Designing a nanobody against a HicB-like antitoxin domain protein

The target is a protein from Megalodesulfovibrio gigas that contains a HicB-like antitoxin domain, and the sequence here may cover just one domain.

Target sequence: MELTIEFDREDDGRWIAEVPELPGVLVYGVTREEAEDRATALAFRVLAEQIEGGAIHSRQTKTVCFA

Starting nanobody: QVQLQESGGGLVMTGGSLRLSCAVSGRTDRIATAAWFRQAPGKEREFVSGMEFLFGNTYSADSVKDRFTISRDKTKNTVYLQMNSLKPEDTAVYYCAARRAFIDDDPYVAKGYDYWGQGTQVTVSS

Structure prediction before any mutation:
């Protein structure tokens, strides 16, 4: 599974990190690194919920790569 | 790029019910959280109830948590506020708000919300 982290800035200087392959994974951070870490953590939480809910099989996530 | 339109407000007697609707249009794929706020005359705008869309967690102010329920219809891009057991102190203009970011902090602060509707009046009479 290959995921992407896209970055942007709000007008107030906050960093935005978004994982477009997982709709709704969009977070803020004070720094780019913080936003990246929060997006990565949230992405794993979403994948965990999808596996538990049966939307995907754990075999589909044996390798997760962020580009 | 996101537009919010409230409807369903009106006049209702104490103990009555109303359901507010918030139609979301535009880049609806860029919304992670929606909430309802309200503002009574002469008061500050206050948080009522909110919902994050990833896991479906909901949040409500203590004053309404047993009476109001937030929900969403994904297929219609609409967020609802079901208001039961209404009281005169619930009289206010109700605003729908939305934010791009997943909410993992305090949902109660209006400043964290990017998009706002025009508001719908709810009046609860004795």
């Amino acid at each position: 599974m290959e995921l992407t982290i896209e970055f942007d800035r709000e007008d107030d200087g906050r960093w935005i990190a978004e994982v477009p392959e997982l709709p709704g994974v969009l977070v803020y951070g004070v720094t780019r690194e913080e936003a990246e870490d929060r997006a990565t953590a949230l992405a794993f939480r979403v994948l965990a919920e999808q596996i538990e809910g049966g939307a995907i099989h754990s075999r589909q996530t044996k390798t997760v790569c962020f580009a | 790029q996101v537009q919010l339109q409230e409807s369903g407000g009106g006049l209702v007697m104490t103990g009555g019910s109303l359901r507010l609707s918030c139609a979301v249009s535009g880049r609806t794929d860029r919304i992670a959280t929606a909430a309802w706020f309200r503002q009574a005359p002469g008061k500050e705008r206050e948080f009522v109830s909110g919902m994050e869309f990833l896991f479906g967690n909901t949040y409500s102010a203590d004053s309404v948590k047993d009476r109001f329920t937030i929900s969403r219809d994904k297929t219609k891009n609409t967020v609802y506020l079901q208001m039961n057991s209404l009281k005169p102190e619930d009289t206010a203009v109700y605003y729908c708000a939305a934010r791009r970011a997943f909410i993992d902090d305090d949902p109660y602060v209006a400043k964290g919300y990017d998009y706002w509707g025009q508001g719908t009046q709810v009046t609860v009479s004795s």

The site on the target combines strand residues (Glu10, Arg14, Ile16, Glu18, Leu26, Val27, Tyr28), a loop (Pro23, Gly24) and a helical face (Arg38, Leu42, Arg45, Val46, Glu49). Every structure, gain, loss and neutral result below is computed rather than measured.

Each variant is built on and compared with the reference, meaning the best design so far. Residues belong to the nanobody unless marked as the target's.

1. Arg30 to Ile in CDR1 comes with Phe55 to Pro in CDR2. The starting nanobody cannot be placed reliably on the target, so neither residue has defined contacts. The variant is inferior by the score. Its placement is also uncertain, leaving no structural explanation.

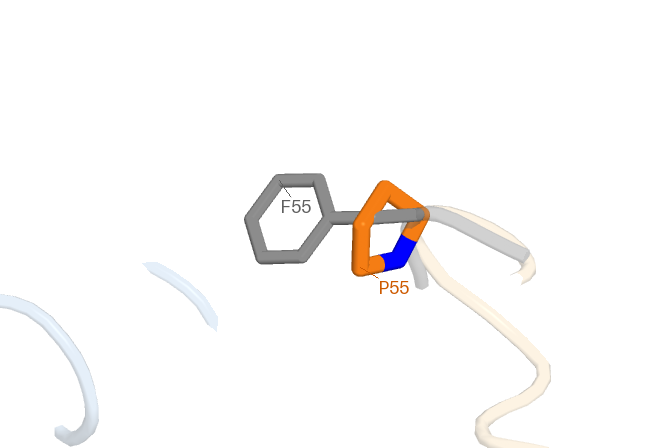
Phe55 to Pro, with the old binder overlaid on the new pose, the old side chain gray and the new orange; target residues, blue in close-ups, are too distant to appear. In every panel, a dashed line is a polar contact in that particular model; the description keeps to bonds found in a majority of the models.

2. Ala32 to Asn changes another CDR1 residue without defined contacts. This is a predicted gain and becomes the reference. The nanobody now has a credible pose, with Asn32 against target Gly24. A glycine leaves backbone exposed, which may suit a polar side chain longer than alanine.

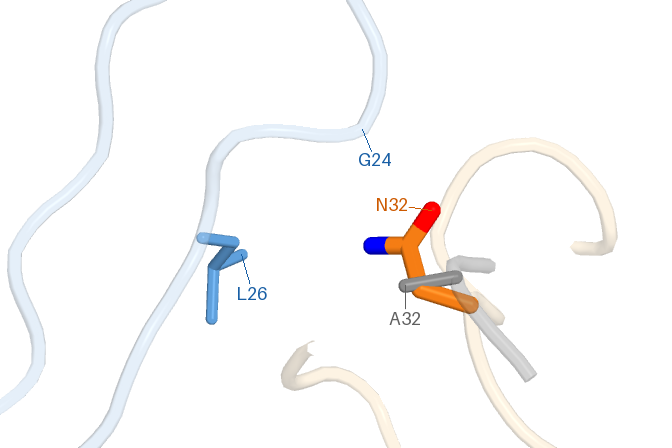
Ala32 to Asn, with target Gly24 and Leu26.

3. Phe55 to Ile replaces a ring lying across Leu42, Arg45, Val46 and Glu49 of the target helix. Predicted affinity falls sharply, and the pose becomes unreliable. A shorter, branched side chain probably cannot cover this broad patch as the flat ring does.

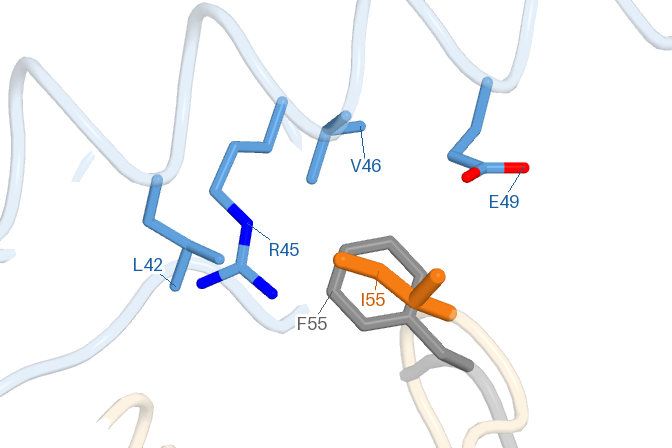
Phe55 to Ile, with target Leu42, Arg45, Val46 and Glu49.

4. Asp104 to Glu lengthens a CDR3 acid that only grazes target Arg38. Predicted affinity is essentially unchanged, so the reference stays. Glu104 rests against target Val27 and Arg38, but the extra contact apparently adds little.

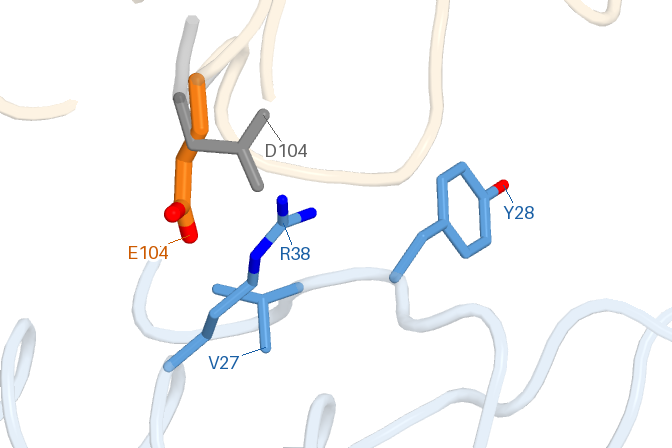
Asp104 to Glu, with target Val27, Tyr28 and Arg38.

5. Arg99 to Ser shortens a CDR3 side chain that leans on target Tyr28. It is expected to enhance affinity greatly and is carried forward. Ser99 hardly reaches that tyrosine, but Asp104 gains a salt bridge to target Arg45. Removing a bulky, charged residue may let the loop settle more favorably.

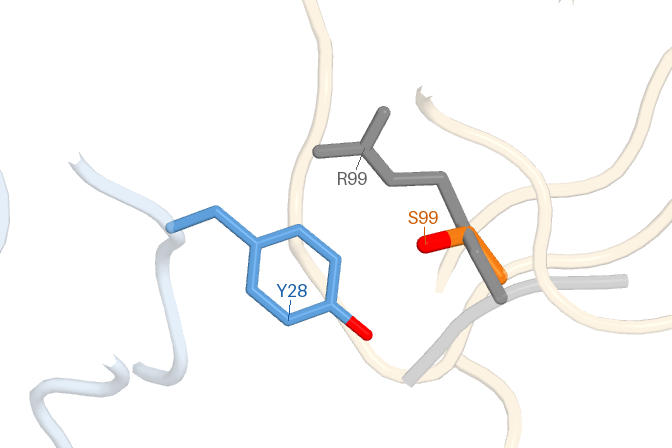
Arg99 to Ser, with target Tyr28.

6. Phe55 to Arg is paired with Asp104 to Glu, changing both the ring on the target helix and the acid bridging to target Arg45. The result is a large predicted loss, with no dependable pose. Arg55 is the likelier cause, since it would bring positive charge to a partly hydrophobic patch that includes target Arg45.

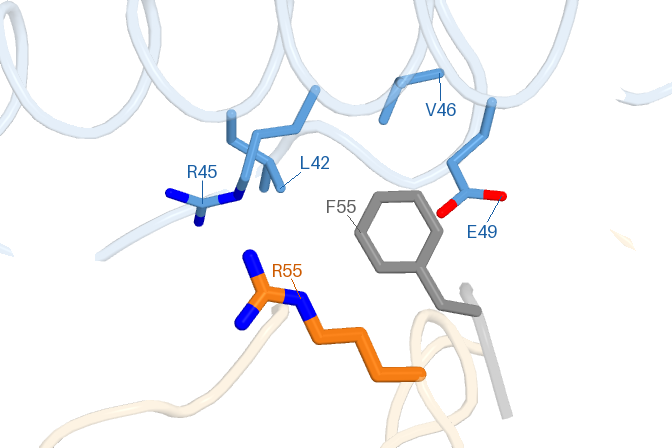
Phe55 to Arg, with target Leu42, Arg45, Val46 and Glu49.

7. Asp104 to Glu now accompanies Gly112 to Leu in CDR3. The aspartate pairs with target Arg45, while the glycine just brushes target Arg14 and Tyr28. Predicted affinity rises, and both substitutions enter the reference. Glu104 keeps the salt bridge, and Leu112 sits against target Tyr28. That hydrophobic contact plausibly explains the gain, although Leu112 is not tested alone.

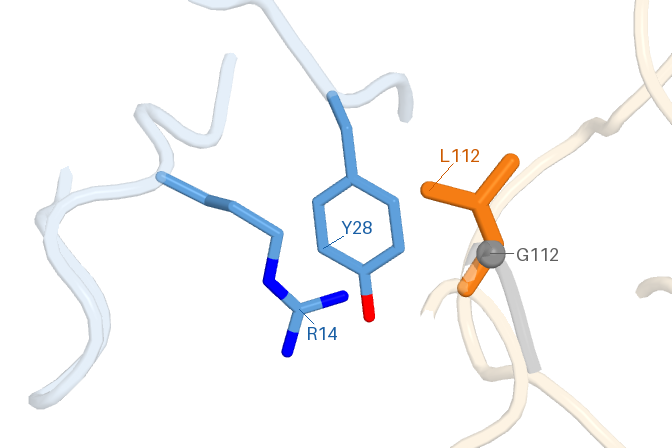
Gly112 to Leu, with target Arg14 and Tyr28.

8. Ala110 to Glu and Leu112 to Met alter a CDR3 residue with no consistent partner and the leucine on target Tyr28. The prediction stays about level, and neither is kept. Glu110 finds no partner either, while Met112 retains the tyrosine contact, suggesting that either hydrophobic chain can serve.

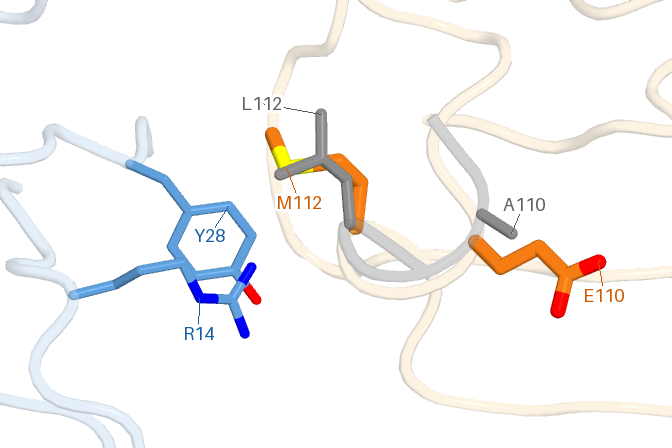
Leu112 to Met and Ala110 to Glu, with target Arg14 and Tyr28.

9. Ser99 to Tyr and Lys111 to Asp replace residues in marginal contact with target Tyr28 and Arg14, respectively. The pair is predicted to destabilize the complex. Tyr99 packs against target Tyr28, but Asp114 loses its hydrogen bond to that residue, and Asp111 makes no lasting contact. Bulk at position 99 may again disturb the loop, though the charge reversal could also contribute.

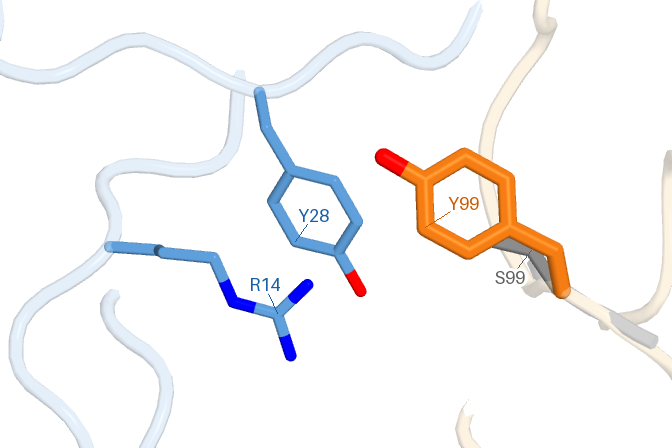
Ser99 to Tyr, with target Arg14 and Tyr28.

10. Ile103 to Leu moves the branch point of a CDR3 side chain that has no regular contact with the target. Predicted affinity holds about steady, and the reference keeps isoleucine. Leu103 does reach target Tyr28, so a new contact need not bring a benefit.

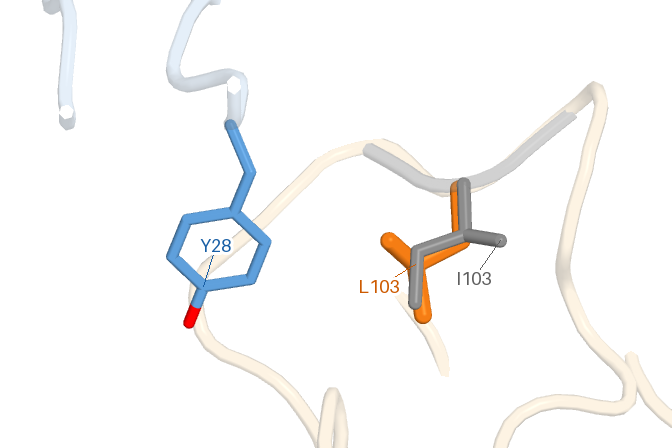
Ile103 to Leu, with target Tyr28.

11. Ala101 to Thr is combined with Phe102 to Leu. Ala101 lies on target Leu26 and Tyr28, while Phe102 touches target Leu42 and forms a backbone-to-backbone hydrogen bond with target Leu26. The variant is far inferior by the score. The packing partners remain, but the backbone bond disappears. New links from Arg30 to target Glu18 and Arg100 to target Tyr28 do not compensate. Either substitution might shift the backbone away from the target strand.

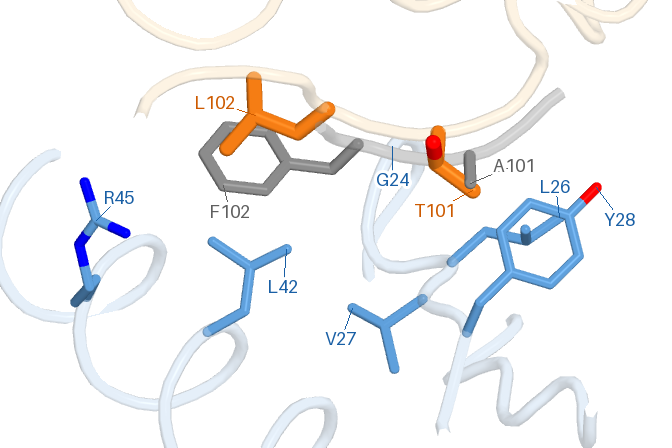
Phe102 to Leu and Ala101 to Thr, with target residues including Leu26, Tyr28 and Leu42.

12. Leu54 to Lys and Phe55 to Tyr change the CDR2 leucine on target Gly24, Leu42 and Val46 and its neighbor on the helix. They are expected to reduce affinity substantially. Lys54 hydrogen-bonds to the backbone of target Pro23 but leaves target Leu42, and Tyr55 hydrogen-bonds to target Glu49 but leaves target Val46. Polar bonds seem a poor exchange for hydrophobic coverage here.

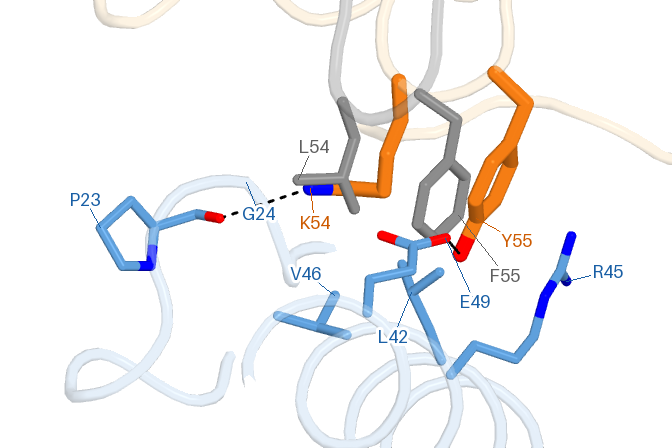
Phe55 to Tyr and Leu54 to Lys, with target residues including Pro23, Leu42, Val46 and Glu49.

13. Asn32 to Phe and Phe102 to Trp enlarge the residue on target Gly24 and the one engaging target Leu26 and Leu42. Predicted affinity falls. Phe32 adds target Pro23, and Trp102 keeps the backbone bond while adding target Val27 and Arg45. Leu112 also reaches target Arg14, but Asp114 loses its hydrogen bond to target Tyr28. The larger rings may displace other parts of the interface.

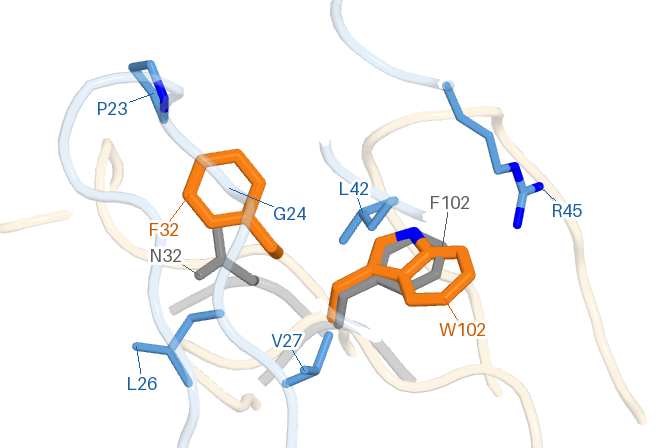
Phe102 to Trp and Asn32 to Phe, with target residues including Gly24, Leu26 and Leu42.

14. Asn32 to Gln extends the amide resting on target Gly24. The predicted effect is neutral, so Asn32 stays. Gln32 makes the same contact, and the position seems to accept either length.

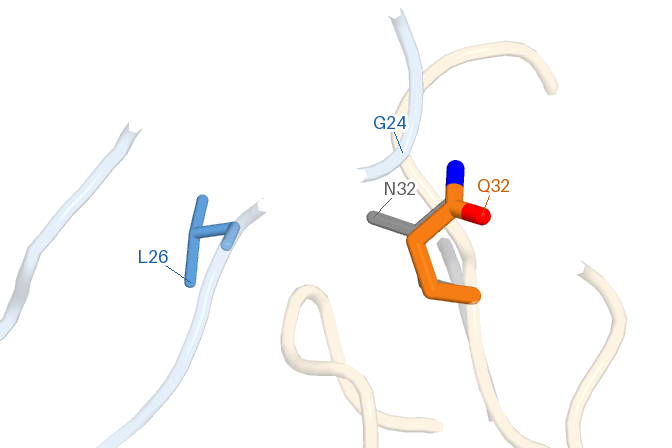
Asn32 to Gln, with target Gly24 and Leu26.

15. Arg100 to Ser and Phe102 to Ser replace an arginine salt-bridged to target Glu10 and the ring on target Leu42. Together they are predicted to destabilize the complex severely, and the nanobody can no longer be placed with confidence. Both the charge pair and the packing may matter, but their shares cannot be separated.

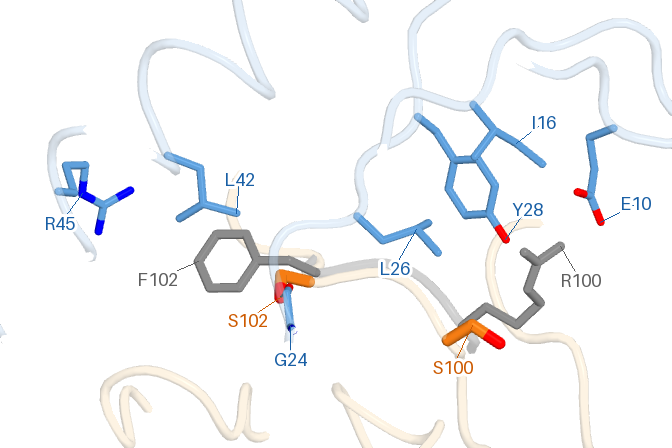
Phe102 to Ser and Arg100 to Ser, with target residues including Glu10, Leu26 and Leu42.

16. Phe102 to Glu changes only the residue that bonds to target Leu26 and touches target Leu42. A large predicted loss follows, with no trustworthy pose. Glutamate has the same backbone groups, so the hydrophobic ring probably helps hold them against the strand.

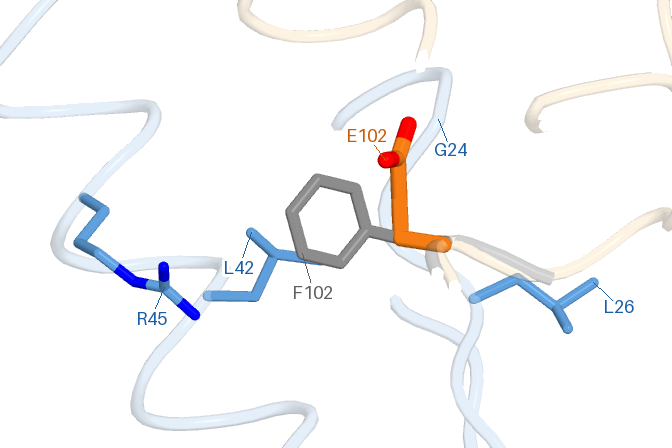
Phe102 to Glu, with target Gly24, Leu26, Leu42 and Arg45.

17. Leu54 to Lys and Phe55 to Met alter the pair covering target Leu42 and Val46. Predicted affinity falls steeply. Lys54 again bonds to the backbone of target Pro23, and Met55 touches only target Arg45 and Val46. Neither covers target Leu42, a likely source of the loss. Asp114 also approaches the like-charged target Glu10.

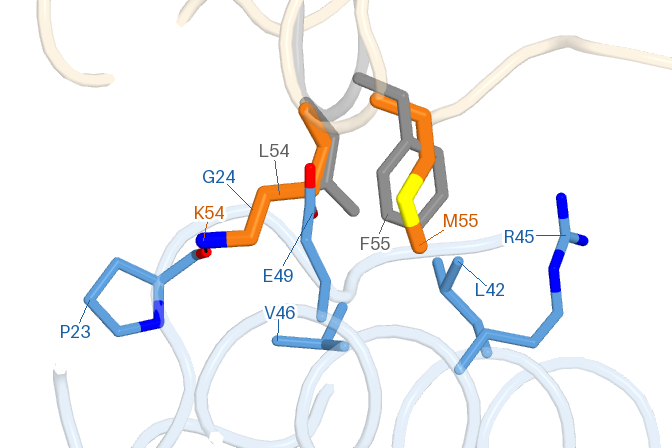
Phe55 to Met and Leu54 to Lys, with target residues including Pro23, Leu42 and Val46.

18. Ile103 to Leu and Pro107 to Ile change two CDR3 residues without persistent target contacts. The variant is superior by the score and becomes the reference. Leu103 only skims target Tyr28, Ile107 has no stable partner, and Asp114 moves near target Glu10, so the contacts do not explain the gain. Since Leu103 alone is neutral, replacing the proline appears to matter, perhaps through loop shape.

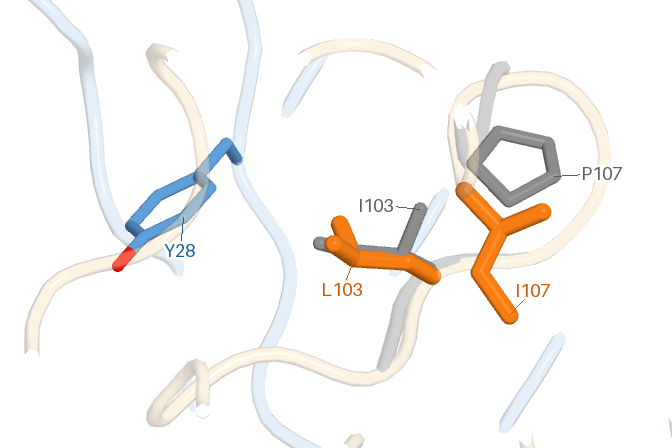
Ile103 to Leu and Pro107 to Ile, with target Tyr28.

19. Leu103 to Phe and Asp106 to Ile replace the leucine skimming target Tyr28 and an acid salt-bridged to target Arg38. This is expected to reduce affinity greatly. Phe103 settles on target Tyr28, but Leu112 loses its contact there, and Ile106 has no steady partner. The missing salt bridge and competition for the tyrosine are both plausible causes.

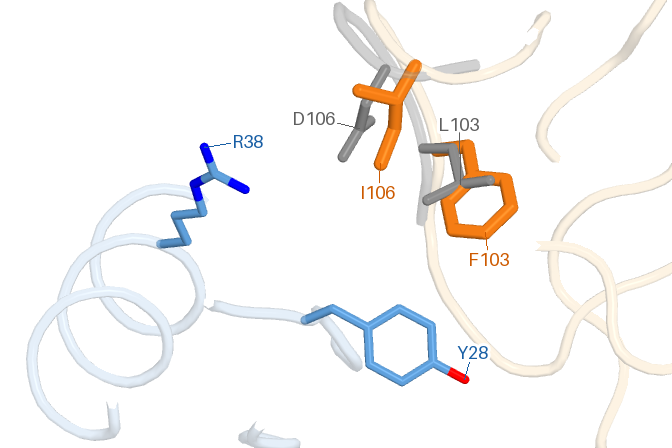
Leu103 to Phe and Asp106 to Ile, with target Tyr28 and Arg38.

The best design overall is variant 18, carrying Ala32 to Asn, Arg99 to Ser, Ile103 to Leu, Asp104 to Glu, Pro107 to Ile and Gly112 to Leu. It is far superior to the start by the score, and its interface is predicted with confidence.

Final nanobody: QVQLQESGGGLVMTGGSLRLSCAVSGRTDRINTAAWFRQAPGKEREFVSGMEFLFGNTYSADSVKDRFTISRDKTKNTVYLQMNSLKPEDTAVYYCAASRAFLEDDIYVAKLYDYWGQGTQVTVSS

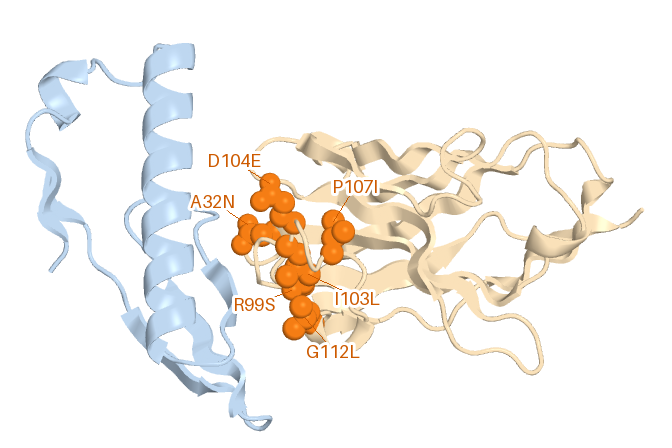
The final complex, with the target pale blue, the nanobody pale orange and side chains that differ from the start as orange spheres.

Against this target, the predictions favor a hydrophobic center. Leu54 and Phe55 cover the target helix around Leu42 and Val46, while Ala101 lies along the target strand and Phe102 combines a backbone bond to target Leu26 with packing against target Leu42. They also favor an amide at position 32, a small residue such as serine at 99, and leucine or methionine at 112 against target Tyr28.

Around that center, the modelled interface pairs opposite charges: Arg30 with target Glu18, Arg100 with target Glu10, Glu104 with target Arg45, Asp106 with target Arg38, and Asp114 with target Arg14. Asp114 also hydrogen-bonds to target Tyr28.

Every variant that replaces Leu54, Phe55 or Phe102 is a predicted loss, though only the two phenylalanines are tested singly. The predictions also argue against bulk at 99 and, from paired substitutions only, against removing the charges at 100 and 106. They favor preserving the central packing and backbone bond over adding contacts at their expense.